Designing a minibinder against a DUF2141 domain-containing protein

The target is a DUF2141 domain-containing protein from Mucilaginibacter sp. MD40.

Target sequence: MRDQETPAHITGIRSSKGQIILNIFRTAEEYDKQQPFKTESFSKTNLRNGELNIRVNLSEGIYGFTMIDDENGNGKLDKNFIGVPKEGFGFSNYFMEKLRKPAFNDFKIDLAHTPSFGIRVKYM

Starting binder: NKKKYRREGKKLKKFMRKERKIYMKKYGKYGSKDFKRFIKEYDELIKELDDLLKKGKMDKEALKKIEDNNDFLVYLAFGEDPEEHRRRRRRAMQ

Modelled complex:
Amino acid sequence: MRDQETPAHITGIRSSKGQIILNIFRTAEEYDKQQPFKTESFSKTNLRNGELNIRVNLSEGIYGFTMIDDENGNGKLDKNFIGVPKEGFGFSNYFMEKLRKPAFNDFKIDLAHTPSFGIRVKYM
Amino acid sequence: NKKKYRREGKKLKKFMRKERKIYMKKYGKYGSKDFKRFIKEYDELIKELDDLLKKGKMDKEALKKIEDNNDFLVYLAFGEDPEEHRRRRRRAMQ
């Protein structure tokens, strides 16, 4: 299978600082072990009204996408003064209403049938 | 063995209650909105665990779900890597 660009629409981004980190999982096992198939970072240069459009180069298949709003740009979750993280999180086509870890099936996408996805960012 | 998972669930509840006391001692005086939200969510998770234990519904999947959410909440609140937290929790529960 050839790789194709998969569009993603990210909404609710609170600032232009830092970068977006997207973790891509193919299976529940990869997700449960936090061993992503692929990790990509994206600039916020084109951020507009809290929204950003990105493209990910992937072959057809089933994927789950998670996102971190890495405001400090260091690629890692940073603690604030009292140890509470300031970073936002998101999942493909799934908004986390309660602070409970979604299962892979909650946010997985079959790119053969759903060739794009959205992420609505949640902040603590 | 279901008896094994009930025992592990009880150990997990004890660990989480001990950690709750530590979090309150470290951050409770500050009283931030974010910390209050964390404690609320943490207490709800402990209640879920306790309910499973009281109803005799602790199995491998239920235990894993509570453990994963414990790691997840701590990661969201404090940035502790879930693998590091899992290792620390495993040591404390021996």
């Amino acid at each position: 299978m050839r790789d194709q660009e998969t569009p993603a629409h990210i909404t609710g981004i609170r600032s232009s600082k830092g970068q977006i980190i997207l973790n891509i999982f193919r299976t529940a096992e990869e997700y449960d072990k936090q061993q992503p198939f692929k990790t990509e970072s994206f600039s916020k240069t084109n951020l507009r009204n809290g929204e950003l459009n990105i493209r990910v180069n992937l072959s057809e298949g089933i994927y789950g996408f998670t996102m971190i709003d890495d405001e400090n740009g260091n690629g890692k979750l940073d603690k604030n003064f009292i140890g509470v993280p300031k970073e936002g999180f998101g999942f493909s086509n799934y908004f986390m209403e309660k602070l409970r870890k979604p299962a892979f099936n909650d946010f997985k996408i079959d790119l053969a049938h759903t060739p794009s996805f959205g992420i609505r960012v949640k902040y603590m | 063995n279901k008896k094994k998972y009930r025992r592990e669930g009880k150990k997990l509840k004890k660990f989480m209650r001990k950690e709750r006391k530590i979090y309150m001692k470290k951050y409770g005086k500050y009283g931030s909105k974010d910390f209050k939200r964390f404690i609320k969510e943490y207490d709800e998770l402990i209640k879920e665990l306790d309910d499973l234990l009281k109803k005799g519904k602790m199995d491998k999947e239920a235990l894993k779900k509570i453990e994963d959410n414990n790691d997840f909440l701590v990661y969201l609140a404090f940035g502790e890597d879930p693998e590091e937290h899992r290792r620390r929790r495993r040591r404390a529960m021996q």

Every structure and every verdict on binding here comes from computation, and none has been measured.

The first step makes two mutations in the starting binder, R37→W/K64→H. The predicted outcome is a loss of affinity. R37, on helix 2, sits near the like charge of target K122, while K64, on helix 3, forms a salt bridge with target D32. Losing that bridge or adding a bulky ring may outweigh any relief from repulsion, but the variant cannot be placed reliably on the target. The starting design remains the baseline, the best design so far.

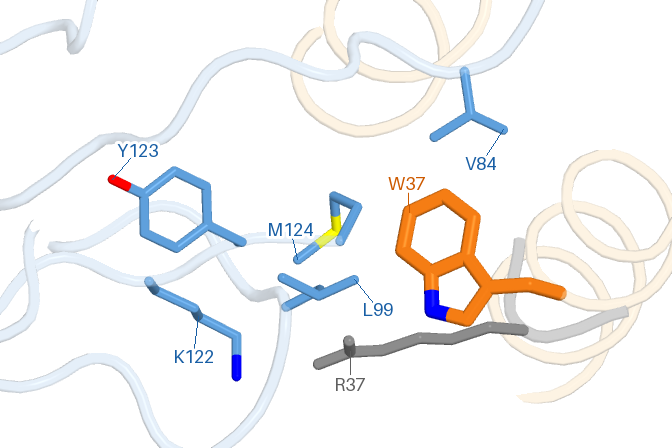
Binder R37→W near target L99, K122 and M124, with the old side chain in gray, the new one in orange and target residues in blue. Dashes in these pictures mark polar contacts in a single prediction; the text follows the consensus of the predictions, so the two can differ.

Engineered into the baseline, E48→L/F72→Y is predicted to loosen binding. Binder E48 pairs with target K98 and R100, which uncharged leucine cannot do. Binder F72 lies against target M96, L99, R100 and K101, where an added hydroxyl might be awkward to bury. The new binding position is uncertain, so both explanations are guesses.

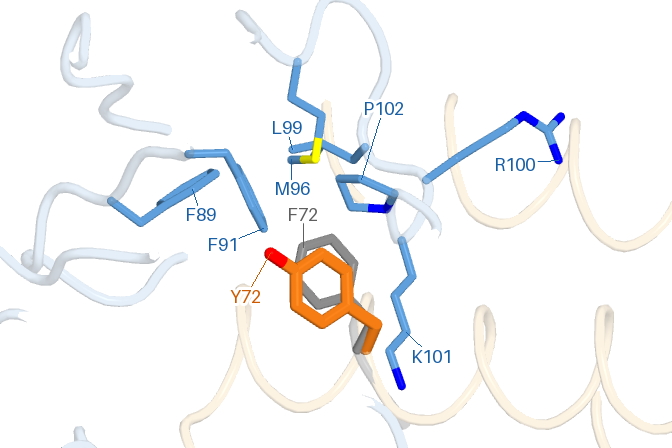
Binder F72→Y among target M96, L99, R100 and K101.

The binder is altered by A77→R/G79→Q, and its modelled grip stays about as it was. Q79 gains contact with target L77, but R77 only grazes target K86 and gives up alanine's backbone hydrogen bond to target V84. Binder Y30, D34 and F78 also lose contacts. The changes may roughly cancel, and neither mutation is kept.

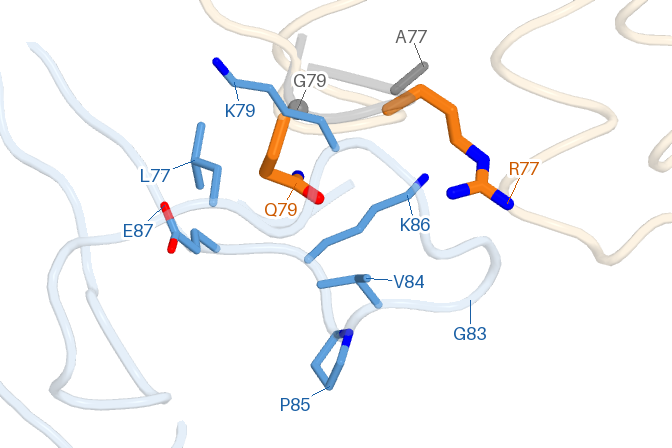
Binder A77→R/G79→Q beside target L77, V84, P85 and K86.

Next comes Y30→T/N69→V, and the prediction is a large loss of affinity. In the baseline, Y30 rests on target I82, while N69 leans on target R100 and hydrogen bonds to the backbone of target K101. Threonine has less reach than tyrosine, and valine's side chain cannot hydrogen bond. Either could matter, though there is no dependable model of the complex to check.

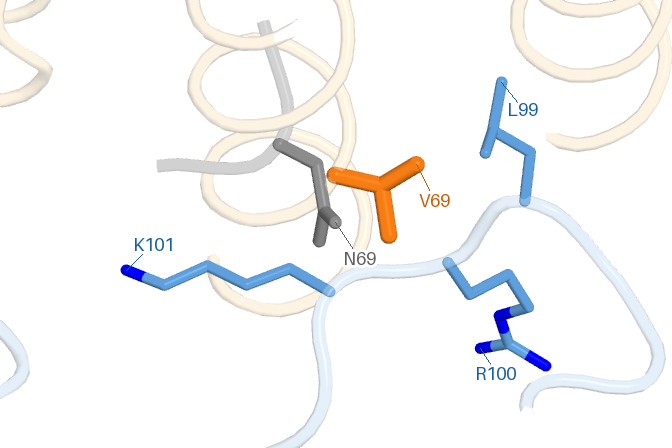
Binder N69→V beside target L99, R100 and K101.

Built into the baseline, E41→T/L73→A is expected to weaken binding. Both original residues touch target L99, and E41 also forms a salt bridge with target R100. The variant finds no convincing placement, but its shorter side chains would plausibly uncover L99 and sacrifice the charge pair.

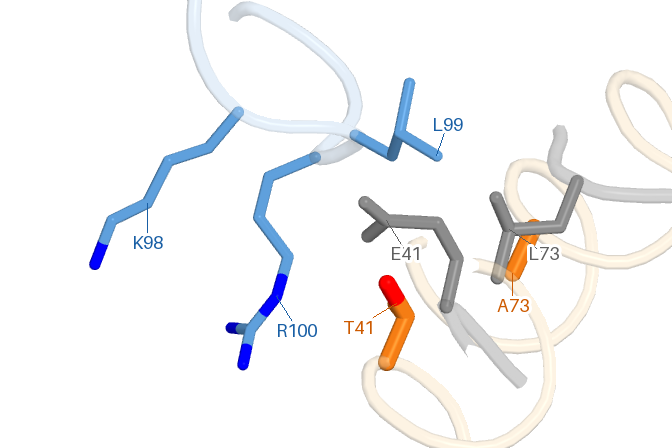
Binder E41→T/L73→A facing target K98, L99 and R100.

With D34→I/G79→K, the binder's computed grip tightens. On helix 2, I34 keeps aspartate's contact with target V84 and adds target M124, two nonpolar neighbors that probably suit it better than they suit an acid. In the loop after helix 3, where glycine scarcely reaches the target, the new lysine lies along target L77, P85 and E87 and forms a salt bridge with E87. Elsewhere, binder L76 picks up target L99, while binder Y75 and F78 lose contacts. Both mutations enter the baseline, with their separate contributions unknown.

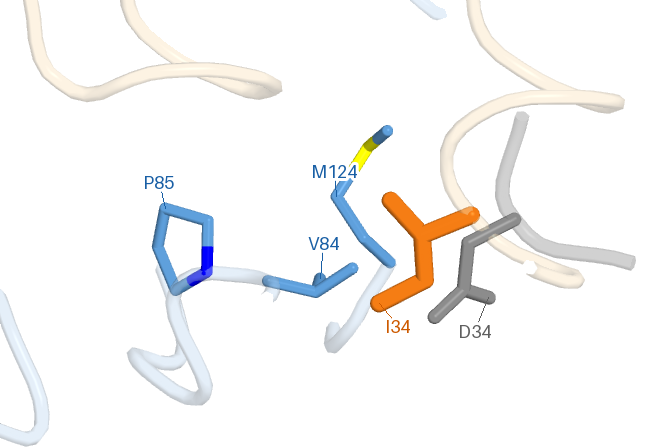
Binder D34→I beside target V84, P85 and M124.

The following step is R37→Y/D81→P/P82→E. Its predicted outcome is a gain of affinity. Y37 keeps arginine's contact with target L99, adds target M124 and removes a positive charge from beside target K122. On helix 4, E82 forms a salt bridge with target K101, where proline had no lasting contact. Binder position 81 has no steady partner before or after, and binder K79 loses its bridge to target E87. A better charge match to the target's lysines is a reasonable explanation, and all three mutations carry forward.

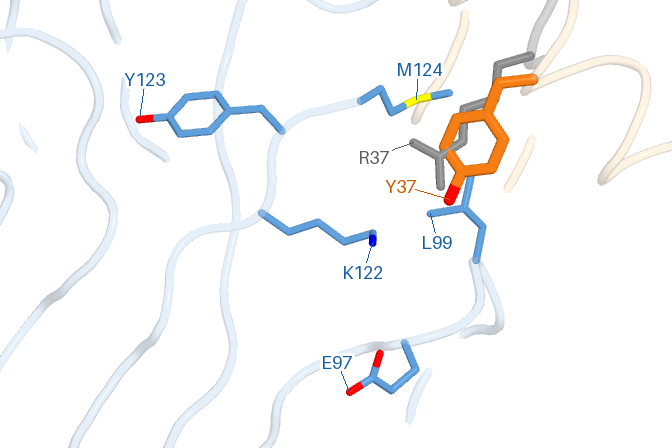
Binder R37→Y near target L99, K122 and M124.

Introduced into this baseline, F72→W/L73→W loosens predicted binding. W72 still touches target R100 and K101 but loses phenylalanine's hold on M96 and L99. W73 only brushes target L99, which leucine sat against, and binder Y37 loses that contact too. Binder F38 gains target L99 and M124 and the bridge to target E87 returns, but these do not compensate. The tryptophans may be too large to fit together here.

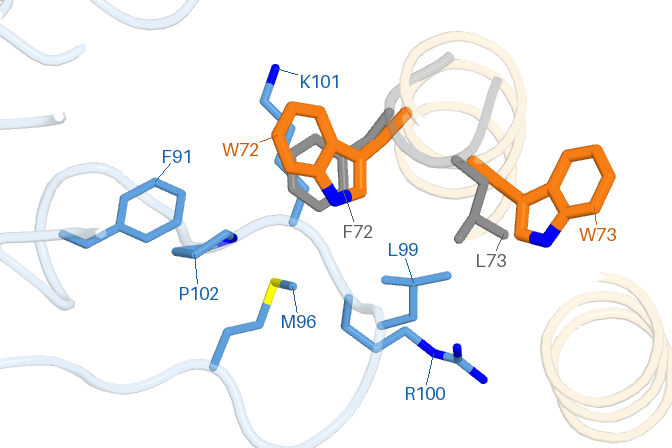
Binder F72→W/L73→W near target M96, L99, R100 and K101.

The binder is changed by N69→D/K79→M/E82→N, and its modelled hold weakens. D69 preserves asparagine's contacts, including the hydrogen bond, while M79 stays on target L77 and trades target P85 for D78. N82 loses the salt bridge to target K101, which now has the like charge of binder R86 nearby. That poorer charge balance is a likely contributor.

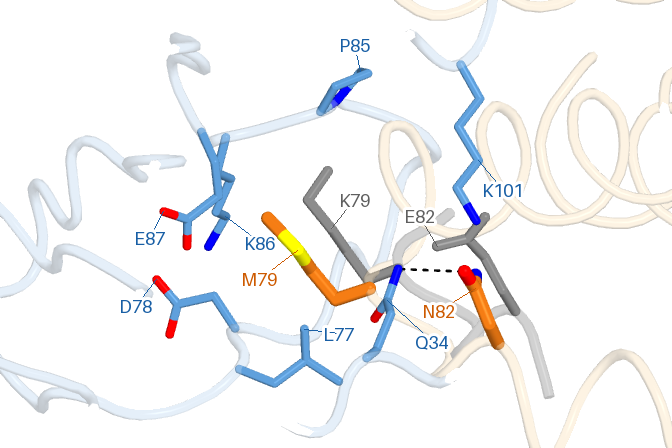
Binder K79→M/E82→N with target L77, D78, P85 and K101.

For E41→I/L76→M/F78→L, the predicted result is lower affinity. M76 touches target F89 and L99 as leucine does. However, I41 loses the bridge to target R100 and only skims target L99, and L78 lets go of target I82 and G83. The contact between binder L45 and target R100 also disappears, as does the bridge from binder E82 to target K101. A new hydrogen bond from binder Y37 to the backbone of target L99 seems too little to offset these scattered losses.

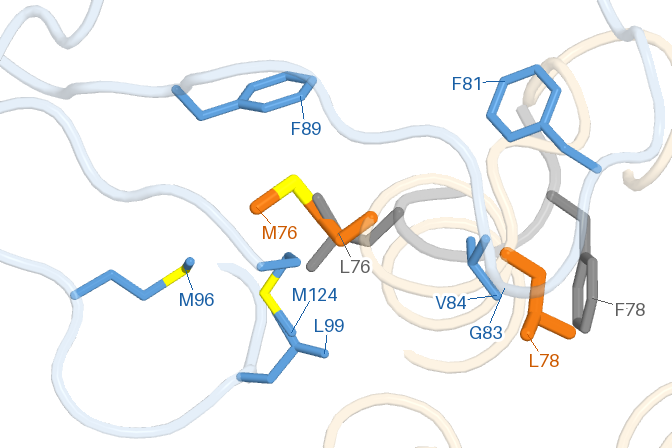
Binder L76→M/F78→L near target G83, F89 and L99.

Added to the baseline, I34→M/Y75→R/E82→I is predicted to loosen binding sharply. M34 keeps target M124 but loses target P85, binder position 75 remains marginal to the interface, and isoleucine at 82 cannot pair with target K101. The whole binder also shifts on the target, which makes the loss hard to assign to any one mutation.

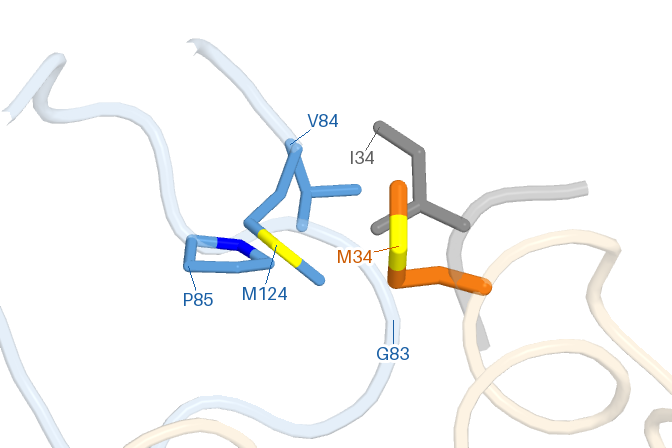
Binder I34→M beside target V84, P85 and M124.

The binder next receives E48→D/E82→G. Its computed grip loosens. Although shorter, D48 retains the salt bridge to target R100, whereas G82 loses the one to target K101. Glycine may also make helix 4 less stable. Position 82 is the likelier cause, though this step does not isolate it.

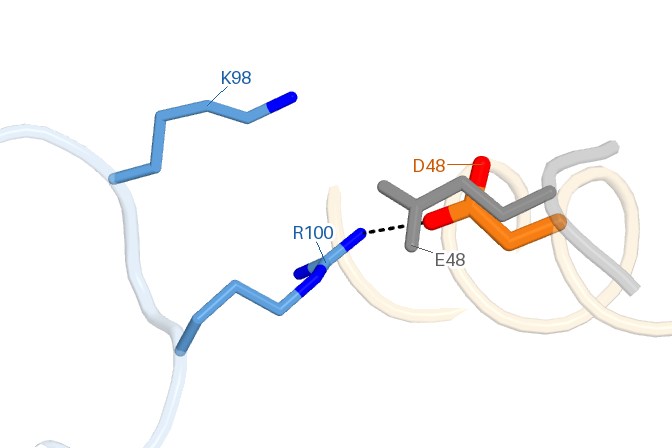
Binder E48→D facing target K98 and R100.

Another step tries L45→F/L76→F. The predicted outcome is a large drop in affinity. Each ring keeps its leucine's partners: target R100 for position 45, and target F89 and L99 for position 76. The contacts do not explain the result, although rigid rings may fit these spaces less well.

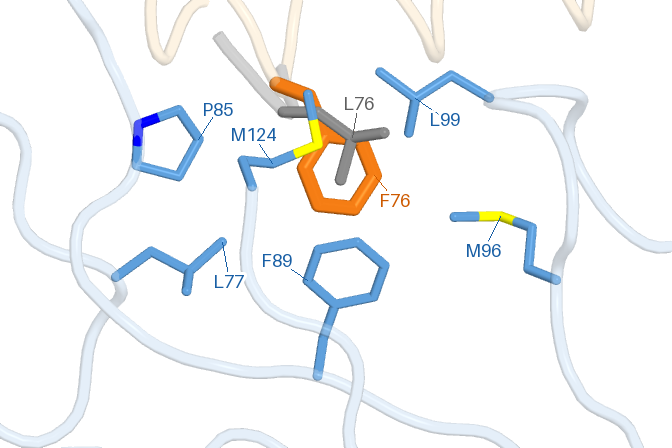
Binder L76→F among target F89, M96, L99 and M124.

Engineered into the baseline, S32→N/F38→Y/E84→R is expected to loosen binding. All three sit at the margins: N32 now grazes target F81, Y38 brushes target M124 as phenylalanine does, and R84 loses a faint contact with target K79. Salt bridges to target D32 and E87 reappear, while binder R86 comes near the like charge of target K101. These mixed changes offer no clear cause.

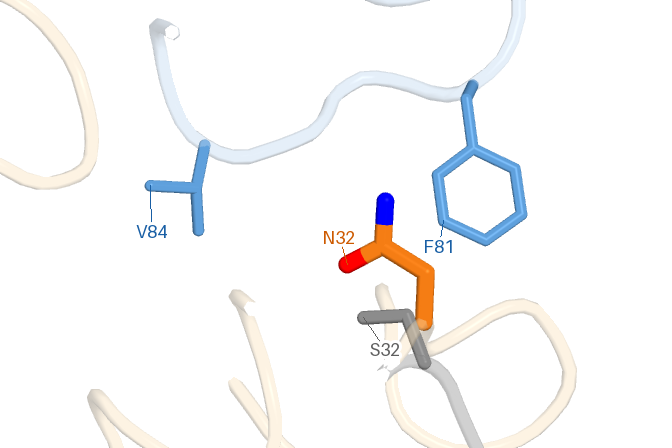
Binder S32→N near target F81 and V84.

The binder is altered by F72→K/L76→Y/F78→Y, and its modelled grip becomes far weaker. In the baseline, F72 and L76 cover target F89, M96 and L99, and F78 rests on target I82 and G83. The mutations would bring polar groups to this largely nonpolar surface and a positive charge beside target R100 and K101. This is only an inference, as the variant has no trustworthy bound position.

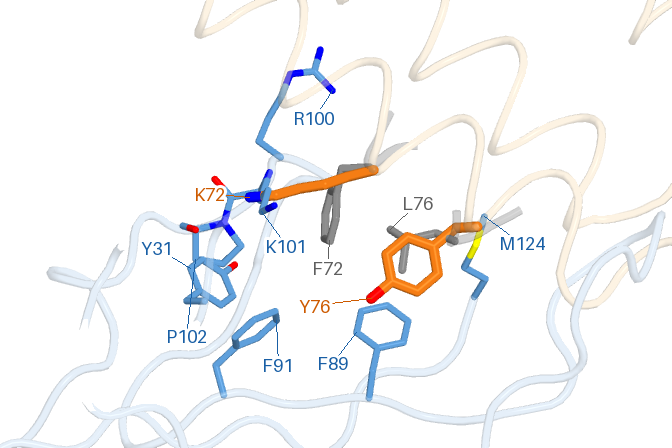
Binder F72→K/L76→Y, overlaid on the earlier design's pose, near target F89, F91, R100 and K101.

Next is I34→P/Y75→S. The predicted outcome is a gain of affinity. P34 keeps target M124 and exchanges target P85 for K86, while S75 gives up tyrosine's faint touch on target I68. Elsewhere, binder F72 reaches target P102, binder E82 reaches target Q34, and binder K79 regains its bridge to target E87. Proline is often comfortable near the start of a helix, as here, and trimming a little-used tyrosine may let its neighbors settle. Both mutations are kept.

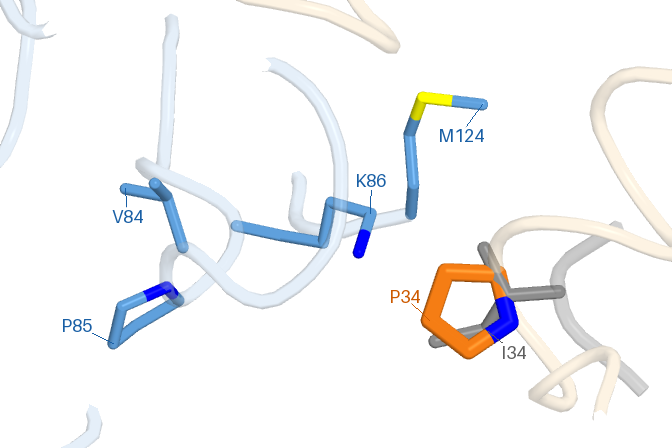
Binder I34→P beside target P85, K86 and M124.

That design is the best overall, with predicted binding far better than at the start. Its net changes are D34→P/R37→Y/Y75→S/G79→K/D81→P/P82→E.

Final binder: NKKKYRREGKKLKKFMRKERKIYMKKYGKYGSKPFKYFIKEYDELIKELDDLLKKGKMDKEALKKIEDNNDFLVSLAFKEPEEEHRRRRRRAMQ

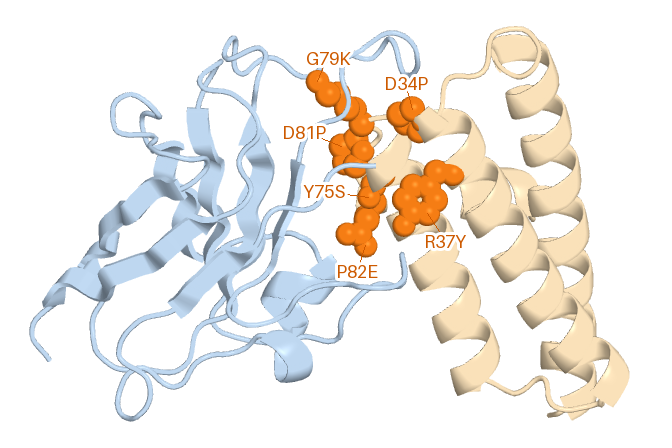
The whole final complex, with the target in pale blue, the binder in pale orange and side chains that differ from the start as orange spheres.

Against this target, the predictions favor a closely fitted nonpolar center, though every step combines mutations and so each positional preference is an inference. Binder Y37, F72, L73 and L76 cover target F89, F91, M96, L99 and M124, with aromatic rings at 37 and 72 and leucines at 73 and 76. A compact nonpolar residue at binder position 34 suits target M124, while the rings of binder Y27 and F78 cover the target loop around I82.

Around that center, the predictions favor acids facing the target's basic loop: binder E44 for K98, E41 and E48 for R100, and E82 for K101. They also favor keeping binder L45 against target R100 and a side chain at 69 that can hydrogen bond to the backbone of target K101. Binder K79 complements target E87, although that bridge comes and goes in both gains and losses. The changes to avoid, by these predictions, are extra bulk at binder positions 45, 72, 73 and 76, polar or charged replacements at 72 and 76, and removal of the acids that face target R100 and K101.